# Designing a nanobody against dihydroneopterin aldolase

The surface covered by this nanobody is a patch of helices and adjoining loops on dihydroneopterin aldolase, a folate biosynthesis enzyme, here from an unclassified member of the Betaproteobacteria. All structures and effects on binding described here come from a structure prediction model and are plausible estimates, not measurements.

Target sequence: MSLLTTKEFTDCRCIFFDELELSARIGVHPEEQNRTQKILVWLKLYLPQKNASSPSDNIKHVLDYDNVRAGITAIVSERHFYLQETLIDKIAAFCIELRNIKAVEVKIAKVEAYENCKAVGIEVIKWK

Starting nanobody sequence: QVQLVESGGGSVQAGGSLRLSCAASGQIFRIKQTGWFRQAPGKEREGVAALLGGGILTYYADSVKGRFTVSLDNAKNTVYLQMNSLKPEDTALYYCAAAYEIDSEFNYEDEYDYWGQGTQVTVSA

The predicted pose of the binder on its target:
Amino acid sequence: MSLLTTKEFTDCRCIFFDELELSARIGVHPEEQNRTQKILVWLKLYLPQKNASSPSDNIKHVLDYDNVRAGITAIVSERHFYLQETLIDKIAAFCIELRNIKAVEVKIAKVEAYENCKAVGIEVIKWK
Amino acid sequence: QVQLVESGGGSVQAGGSLRLSCAASGQIFRIKQTGWFRQAPGKEREGVAALLGGGILTYYADSVKGRFTVSLDNAKNTVYLQMNSLKPEDTALYYCAAAYEIDSEFNYEDEYDYWGQGTQVTVSA
Repeated sequence: MSLLTTKEFTDCRCIFFDELELSARIGVHPEEQNRTQKILVWLKLYLPQKNASSPSDNIKHVLDYDNVRAGITAIVSERHFYLQETLIDKIAAFCIELRNIKAVEVKIAKVEAYENCKAVGIEVIKWK
Repeated sequence: QVQLVESGGGSVQAGGSLRLSCAASGQIFRIKQTGWFRQAPGKEREGVAALLGGGILTYYADSVKGRFTVSLDNAKNTVYLQMNSLKPEDTALYYCAAAYEIDSEFNYEDEYDYWGQGTQVTVSA
């Protein structure tokens, strides 16, 4: 579901990452220690439309997806996170501090936790 | 308000090293990005290096990659620019800049909210 369908965000554009696959050291269980596991990250960044593009088709002042991806990758790789809550809060804090961002939606999920469950995770929304 | 003070400039022969410091004071907890810029005589000011998100990411201009290193000392609220293997073309007035938001492009000077006075670096052949 997109915030673009809400009144507060009618003049916004959404930039997204869908299923960003990363290797994370994460979890409290003994079998999760000293190893990485696959996680998936979903990200939606909401920007006012007047600030989301360049009128001259110039990359200056446009959100650089490579920097966003690099920042998230660096956060995930920084250390072992015992809780998904801790990791997602750091990701959201980085994203909400990006220039011209009005809101961010982040979802992360472990996909190797259970044989009978595709994924278990957490999702947050943060407003500037 | 934030105040930025650069130091460490000077004269050095080609191949030498200098370390610039940028000390920040005031409402420094709001700073999310710090950058180094330089301006040679008769040229536009250009981005040299940047720290984003408390050092999560570092960026360098192609002309200085492998020679310059930017770092942060949180205890002293000071950003450093270590400049090694200096060349005459590195001669410039070097500025420290800070922003309250993380910018997608580190080298766009109008994305920075506060600027230092600059420190001169001169590299002789």

Residues are numbered sequentially along each chain, not by an antibody numbering scheme. Every substitution is in the nanobody, whose binding loops are CDR1, CDR2 and CDR3. Each trial modifies the current lead, the best design so far, and is compared with it.

## Trial 1

The model cannot place the starting nanobody reliably on the target, so Thr58 in CDR2 has no known partners. What does Thr58Ile do?

Prediction: The variant comes out ahead and becomes the current lead. Ile58 makes no lasting contact with the target, so the contacts do not explain the gain. An indirect effect on the shape of CDR2 is possible.

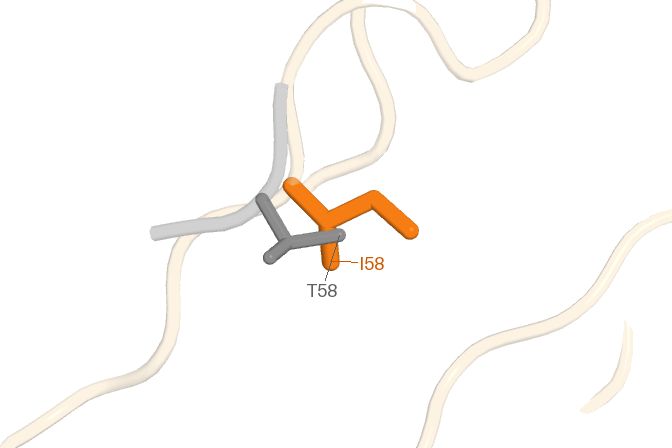
Thr58Ile, with no target residue near enough to draw; close-ups show the old side chain in gray, the new one in orange and target residues in blue. Here and below, any dashes link polar atoms that lie close in one sampled model; only those that persist from model to model count as bonds in the text.

## Trial 2

Ile56 in CDR2 rests against the target's Gly71, Ile75 and Phe94. In CDR3, Ser104 touches target Asn67, Glu105 lies near the similarly charged target Asp64, and Asp113 grazes target Arg99. How does the combination Ile56Val, Ser104Tyr, Glu105Asn and Asp113His fare?

Prediction: It scores far below the current lead and is dropped. The model no longer settles on a binding arrangement. Removing a repulsion looks sensible, but valine offers less nonpolar surface and tyrosine needs much more room than serine. No single substitution can be blamed.

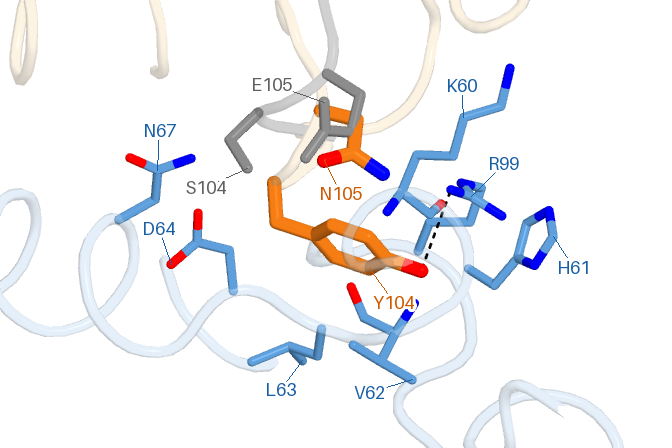
Ser104Tyr and Glu105Asn, with target residues including Leu63, Asp64, Asn67 and Arg99.

## Trial 3

Ser104 in CDR3 touches the target's Asn67. What follows from Ser104Asn alone?

Prediction: The modelled interface is about as good as before, and the current lead keeps serine. Asn104 lies against target Leu63 and Asp64, hydrogen-bonds to the backbone of Val62 and Asp64, and bonds to Asn67 through its own backbone. These extra bonds may only repay the cost of pulling polar groups away from water.

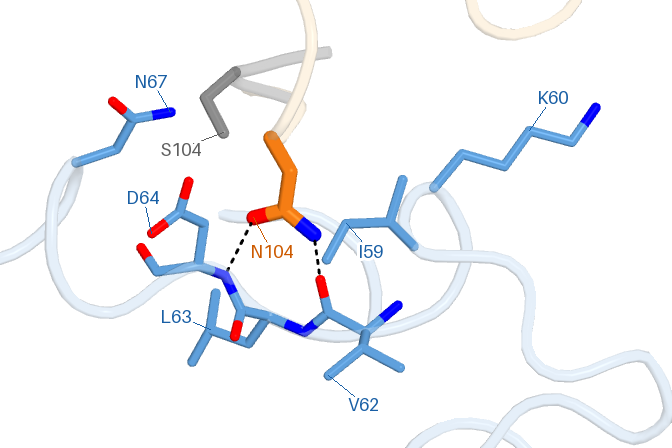
Ser104Asn, with target residues including Val62, Leu63, Asp64 and Asn67.

## Trial 4

Ile102 in CDR3 nestles against the target's Phe94, Glu97 and Leu98, while its backbone hydrogen-bonds to the backbone of Glu97 and Arg99. What is the effect of Ile102Lys?

Prediction: The substitution is computed to be strongly unfavorable, and isoleucine stays. The nanobody loses its well-defined position. Although lysine could in principle pair with Glu97, the likelier consequence is a charge pressed against the nonpolar Phe94 and Leu98.

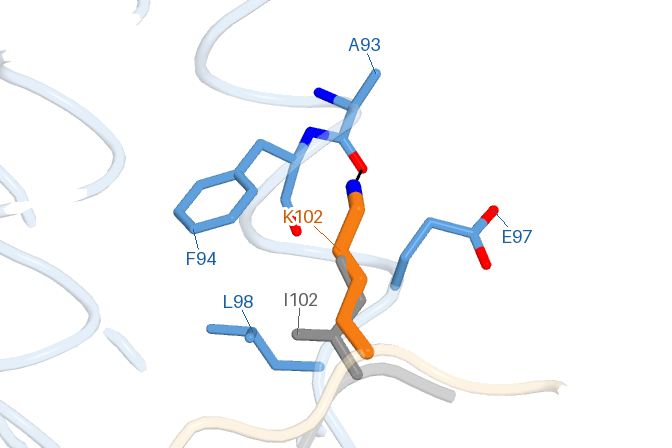
Ile102Lys, with target Ala93, Phe94, Glu97 and Leu98.

## Trial 5

Tyr59 in CDR2 hydrogen-bonds to target Asn67. In CDR3, Glu101 forms salt bridges with target Arg99 and Lys128, Ile102 sits against Phe94, Glu97 and Leu98, and Asp113 brushes Arg99. What happens with Tyr59His, Glu101Asp, Ile102Ala and Asp113Asn together?

Prediction: The design falls far behind in the prediction and is set aside. No dependable complex emerges. Alanine would give up most of the nonpolar contact at 102, and aspartate might not reach both basic partners, but this trial cannot separate the causes.

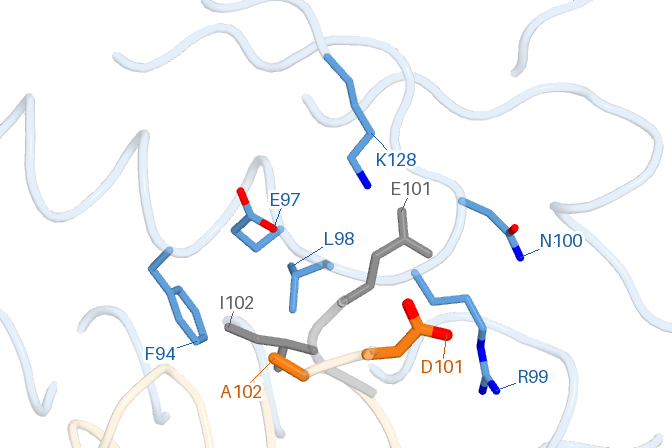
Ile102Ala and Glu101Asp, with target residues including Phe94, Leu98, Arg99 and Lys128.

## Trial 6

The side chain of Ile102 meets the target's Phe94, Glu97 and Leu98. How does the uncharged substitution Ile102Gln compare?

Prediction: It is expected to hurt badly, so the current lead stands. As with lysine, the placement becomes uncertain. Charge therefore seems not to be the whole problem: both side chains are flexible and polar at the tip, whereas isoleucine is compact, branched and nonpolar.

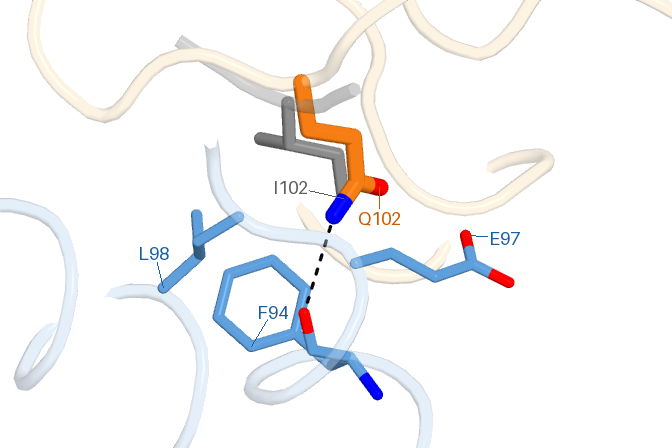
Ile102Gln, with target Phe94, Glu97 and Leu98.

## Trial 7

Leu57 in CDR2 lies over Ala70 and Gly71 on a target helix. What does Leu57Thr change?

Prediction: The modelled interface deteriorates, and leucine is retained. The model is no longer sure where the nanobody sits. Alanine and glycine leave a flat stretch of helix exposed, which leucine probably covers better than the shorter, more polar threonine.

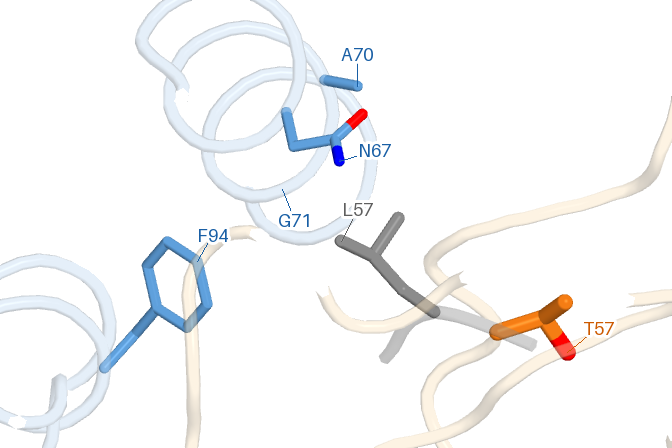
Leu57Thr, with target Asn67, Ala70, Gly71 and Phe94.

## Trial 8

The current lead still has Ser104 in CDR3, touching target Asn67. What comes of Ser104Phe?

Prediction: The modelled interface improves greatly, and this design becomes the current lead. Phe104 reaches the target's Leu63, Val68, Phe94 and Leu98 as well as Asn67. The ring appears to fill a hydrophobic pocket that serine leaves empty and asparagine does not fill. The nanobody's Glu105 also no longer sits close to target Asp64, which may ease a repulsion.

The tyrosine of trial 2 is aromatic too, but it carries a hydroxyl and arrives with other substitutions, so its own effect remains unknown.

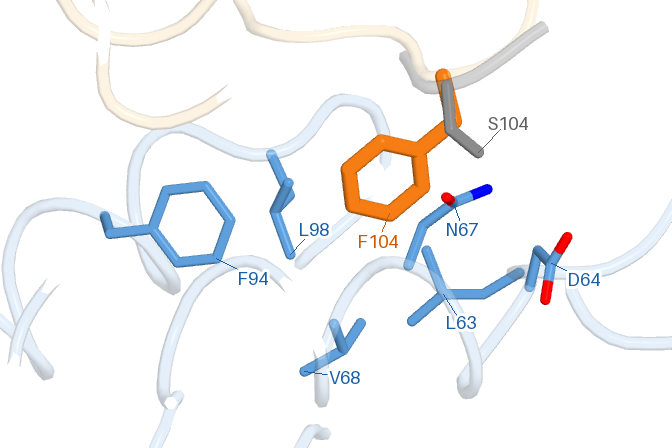
Ser104Phe, with target Leu63, Asp64, Asn67, Val68, Phe94 and Leu98.

## Trial 9

Asp110 in CDR3 has no persistent partner on the target. Does Asp110Glu make a difference?

Prediction: The two designs score about level, and aspartate stays. Glu110 finds no partner either. Keeping the charge while slightly lengthening a side chain outside the interface presumably changes little.

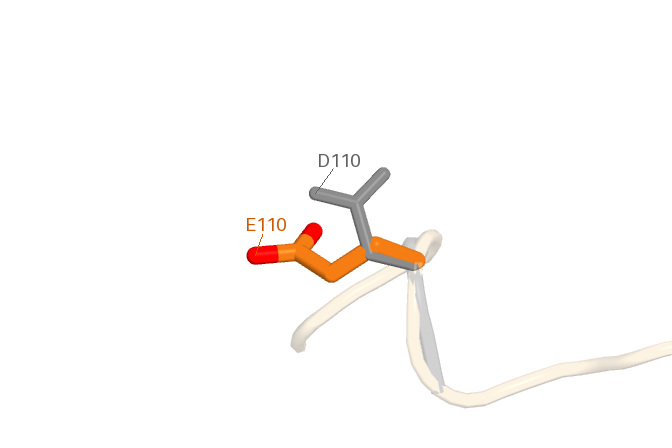
Asp110Glu, with no target residue near enough to draw.

## Trial 10

Lys32 in CDR1 forms a salt bridge with target Glu97. In CDR3, Ile102 contacts target Phe94, Glu97 and Leu98, Tyr108 leans on target Lys60, and Glu111 holds target Arg99 through a salt bridge and a backbone hydrogen bond. What is the result of Lys32Leu, Ile102Met, Tyr108Asp and Glu111Trp?

Prediction: The set is computed to be highly unfavorable and is not kept. Leu32 and Trp111 still touch their partners, and the backbone bond at 111 survives, but both salt bridges disappear. Asp108 loses touch with Lys60. Met102 keeps the same partners as isoleucine, though perhaps with a different fit. The losses may add up, and their individual shares are unknown.

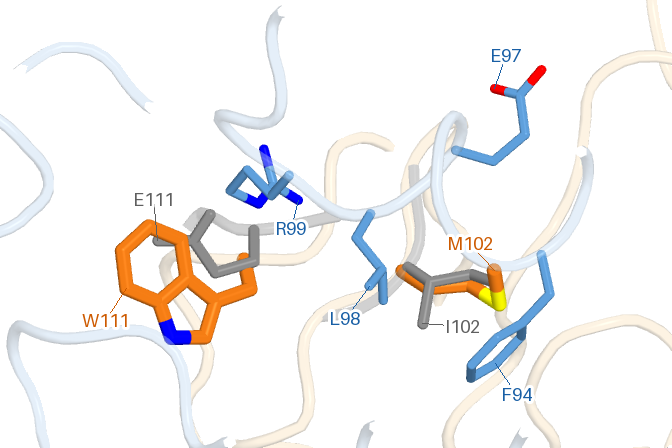
Ile102Met and Glu111Trp, with target Phe94, Glu97, Leu98 and Arg99.

## Trial 11

Phe104 in CDR3 is surrounded by the target's Leu63, Asn67, Val68, Phe94 and Leu98. How does Phe104Pro perform?

Prediction: It scores far below the current lead, which keeps phenylalanine. Pro104 touches only Asn67. Its small ring probably cannot reach into the pocket, and its restricted backbone may also distort the loop.

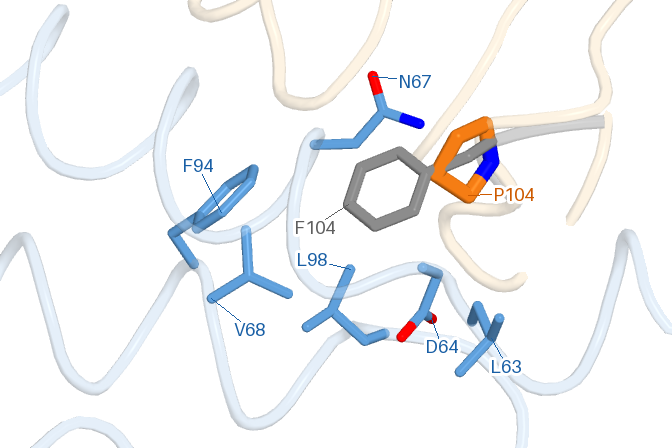
Phe104Pro, with target Leu63, Asp64, Asn67, Val68, Phe94 and Leu98.

## Trial 12

Lys32 in CDR1 pairs with target Glu97, and Ile56 in CDR2 covers target Gly71, Ile75 and Phe94. In CDR3, Glu101 and Asp103 both form salt bridges with target Arg99, and Glu101 also pairs with Lys128. What do Lys32Asn, Ile56Tyr, Glu101Trp and Asp103Glu do together?

Prediction: This variant comes out behind and is discarded. Asn32 keeps a hydrogen bond to Glu97, Trp101 lies against Glu97, Arg99 and Lys128, and Glu103 only skims Arg99. Tyr56 still touches Ile75 but trades Gly71 and Phe94 for Ala74 and Glu78, hydrogen-bonding to the latter. The new contacts may not make up for the salt bridges lost at 32, 101 and 103, though no substitution is tested alone.

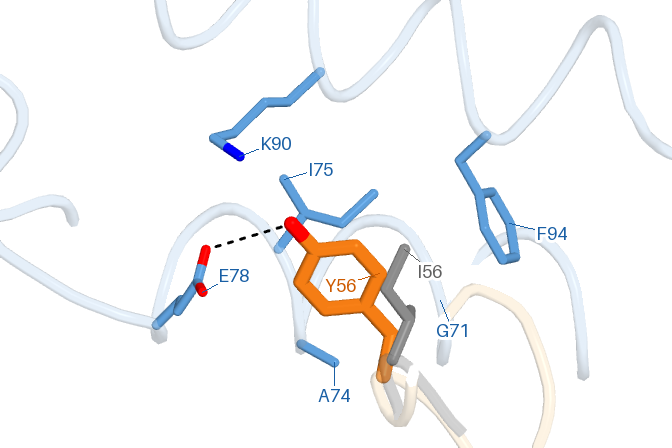
Ile56Tyr, with target residues including Gly71, Ala74, Ile75, Glu78 and Phe94.

## Trial 13

Tyr59 in CDR2 hydrogen-bonds to target Asn67. In CDR3, Phe106 and Asn107 have no regular target contacts, while Glu111 has its salt bridge and backbone bond to target Arg99. What is the effect of Tyr59Lys, Phe106Trp, Asn107Asp and Glu111Ile?

Prediction: The combination is expected to help, and all four substitutions enter the current lead. Lys59 preserves the hydrogen bond to Asn67, while Trp106 and Asp107 stay clear of the target. Ile111 gives up the salt bridge but keeps the backbone bond.

Elsewhere, the nanobody's Leu57 gains contact with target Asn67, and its Phe104 with target Asp64. The loops may be seating more closely, but no one substitution can take the credit. The salt bridge at 111 appears dispensable here, perhaps because Glu101 and Asp103 still engage Arg99.

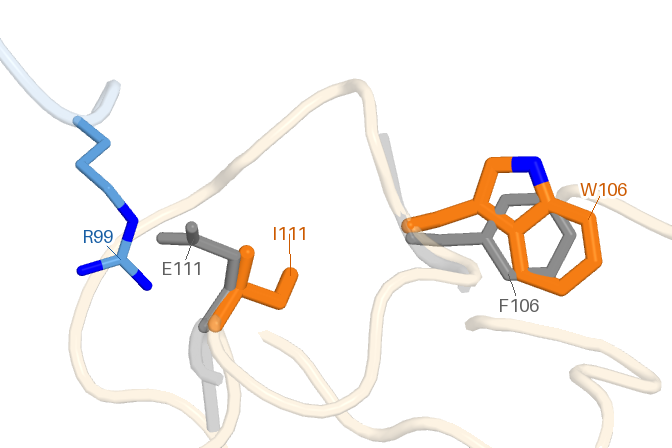
Glu111Ile and Phe106Trp, with target Arg99.

## Trial 14

Phe104 now contacts the target's Leu63, Asp64, Asn67, Val68, Phe94 and Leu98. What does Phe104Leu do?

Prediction: Leucine is computed to be unfavorable, so phenylalanine remains. Leu104 keeps Asp64, Asn67 and Leu98 but loses Leu63, Val68 and Phe94. Being hydrophobic seems insufficient here, and spanning the pocket probably takes the length and breadth of the aromatic ring.

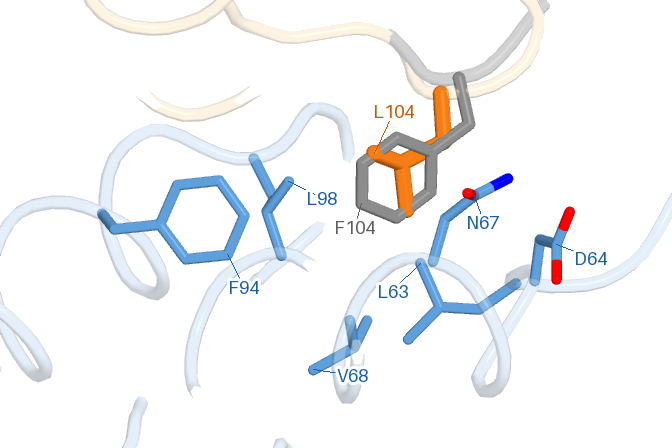
Phe104Leu, with target Leu63, Asp64, Asn67, Val68, Phe94 and Leu98.

## Trial 15

Ile102 still rests against target Phe94, Glu97 and Leu98, with backbone bonds to Glu97 and Arg99. How does Ile102His fare?

Prediction: The modelled interface deteriorates sharply, and isoleucine is kept. His102 retains all of those contacts and adds a hydrogen bond to the backbone of Phe94, while the nanobody's Phe104 loses contact with target Asp64. The contacts alone hardly explain so large a drop. As with lysine and glutamine, partly burying a polar side chain may be costly.

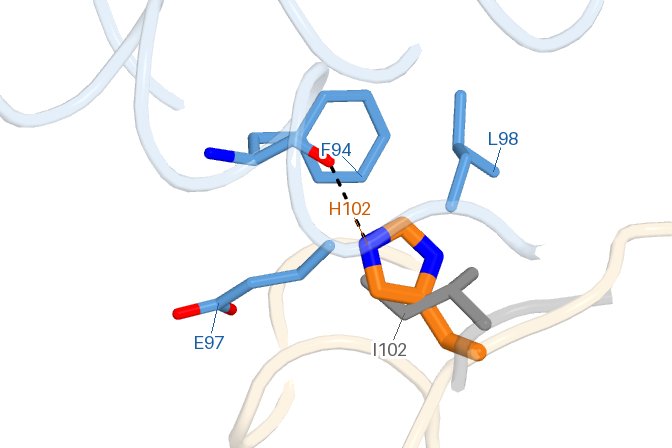
Ile102His, with target Phe94, Glu97 and Leu98.

## The resulting design

The best design overall comes from trial 13 and carries Thr58Ile, Tyr59Lys, Ser104Phe, Phe106Trp, Asn107Asp and Glu111Ile. It comes out far ahead of the starting nanobody in the prediction, and the model is confident of its interface.

Final nanobody sequence: QVQLVESGGGSVQAGGSLRLSCAASGQIFRIKQTGWFRQAPGKEREGVAALLGGGILIKYADSVKGRFTVSLDNAKNTVYLQMNSLKPEDTALYYCAAAYEIDFEWDYEDIYDYWGQGTQVTVSA

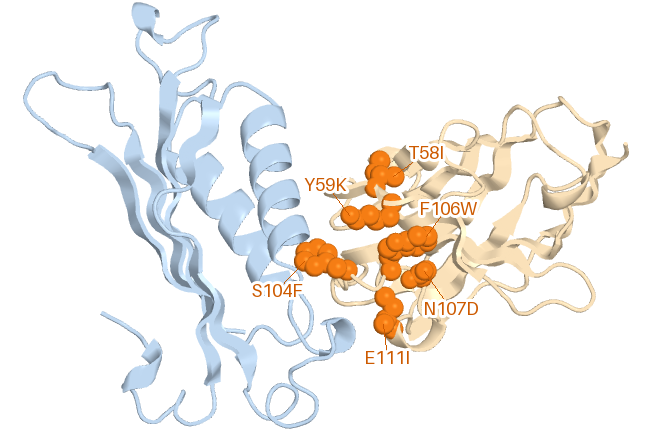
The whole final complex, with the target in pale blue, the nanobody in pale orange and the side chains that differ from the start as orange spheres.

## What this target wants from a binder

The predictions favor a hydrophobic center supplied by CDR3. Phenylalanine is the preferred residue at nanobody position 104, where it spans the target's Leu63, Val68, Phe94 and Leu98. Isoleucine is preferred at 102, against Phe94 and Leu98, with its backbone bonded to Glu97 and Arg99.

Beside this center, the favored design covers the target helix from Asn67 to Ile75 with the nonpolar Ile56 and Leu57, and hydrogen-bonds to Asn67 from position 59. Around the edge, the nanobody's Lys32 pairs with target Glu97, its Glu101 with Arg99 and Lys128, and its Asp103 with Arg99, while position 111 offers Arg99 a backbone bond. Support for positions 32, 56, 59, 101, 103 and 111 is less direct, since they change only in groups.

The predictions argue against polar or charged residues at 102, smaller side chains at 104, threonine at 57 and, more tentatively, giving up several salt bridges at once. On this surface, they favor well-fitted nonpolar side chains in the center over additional hydrogen bonds.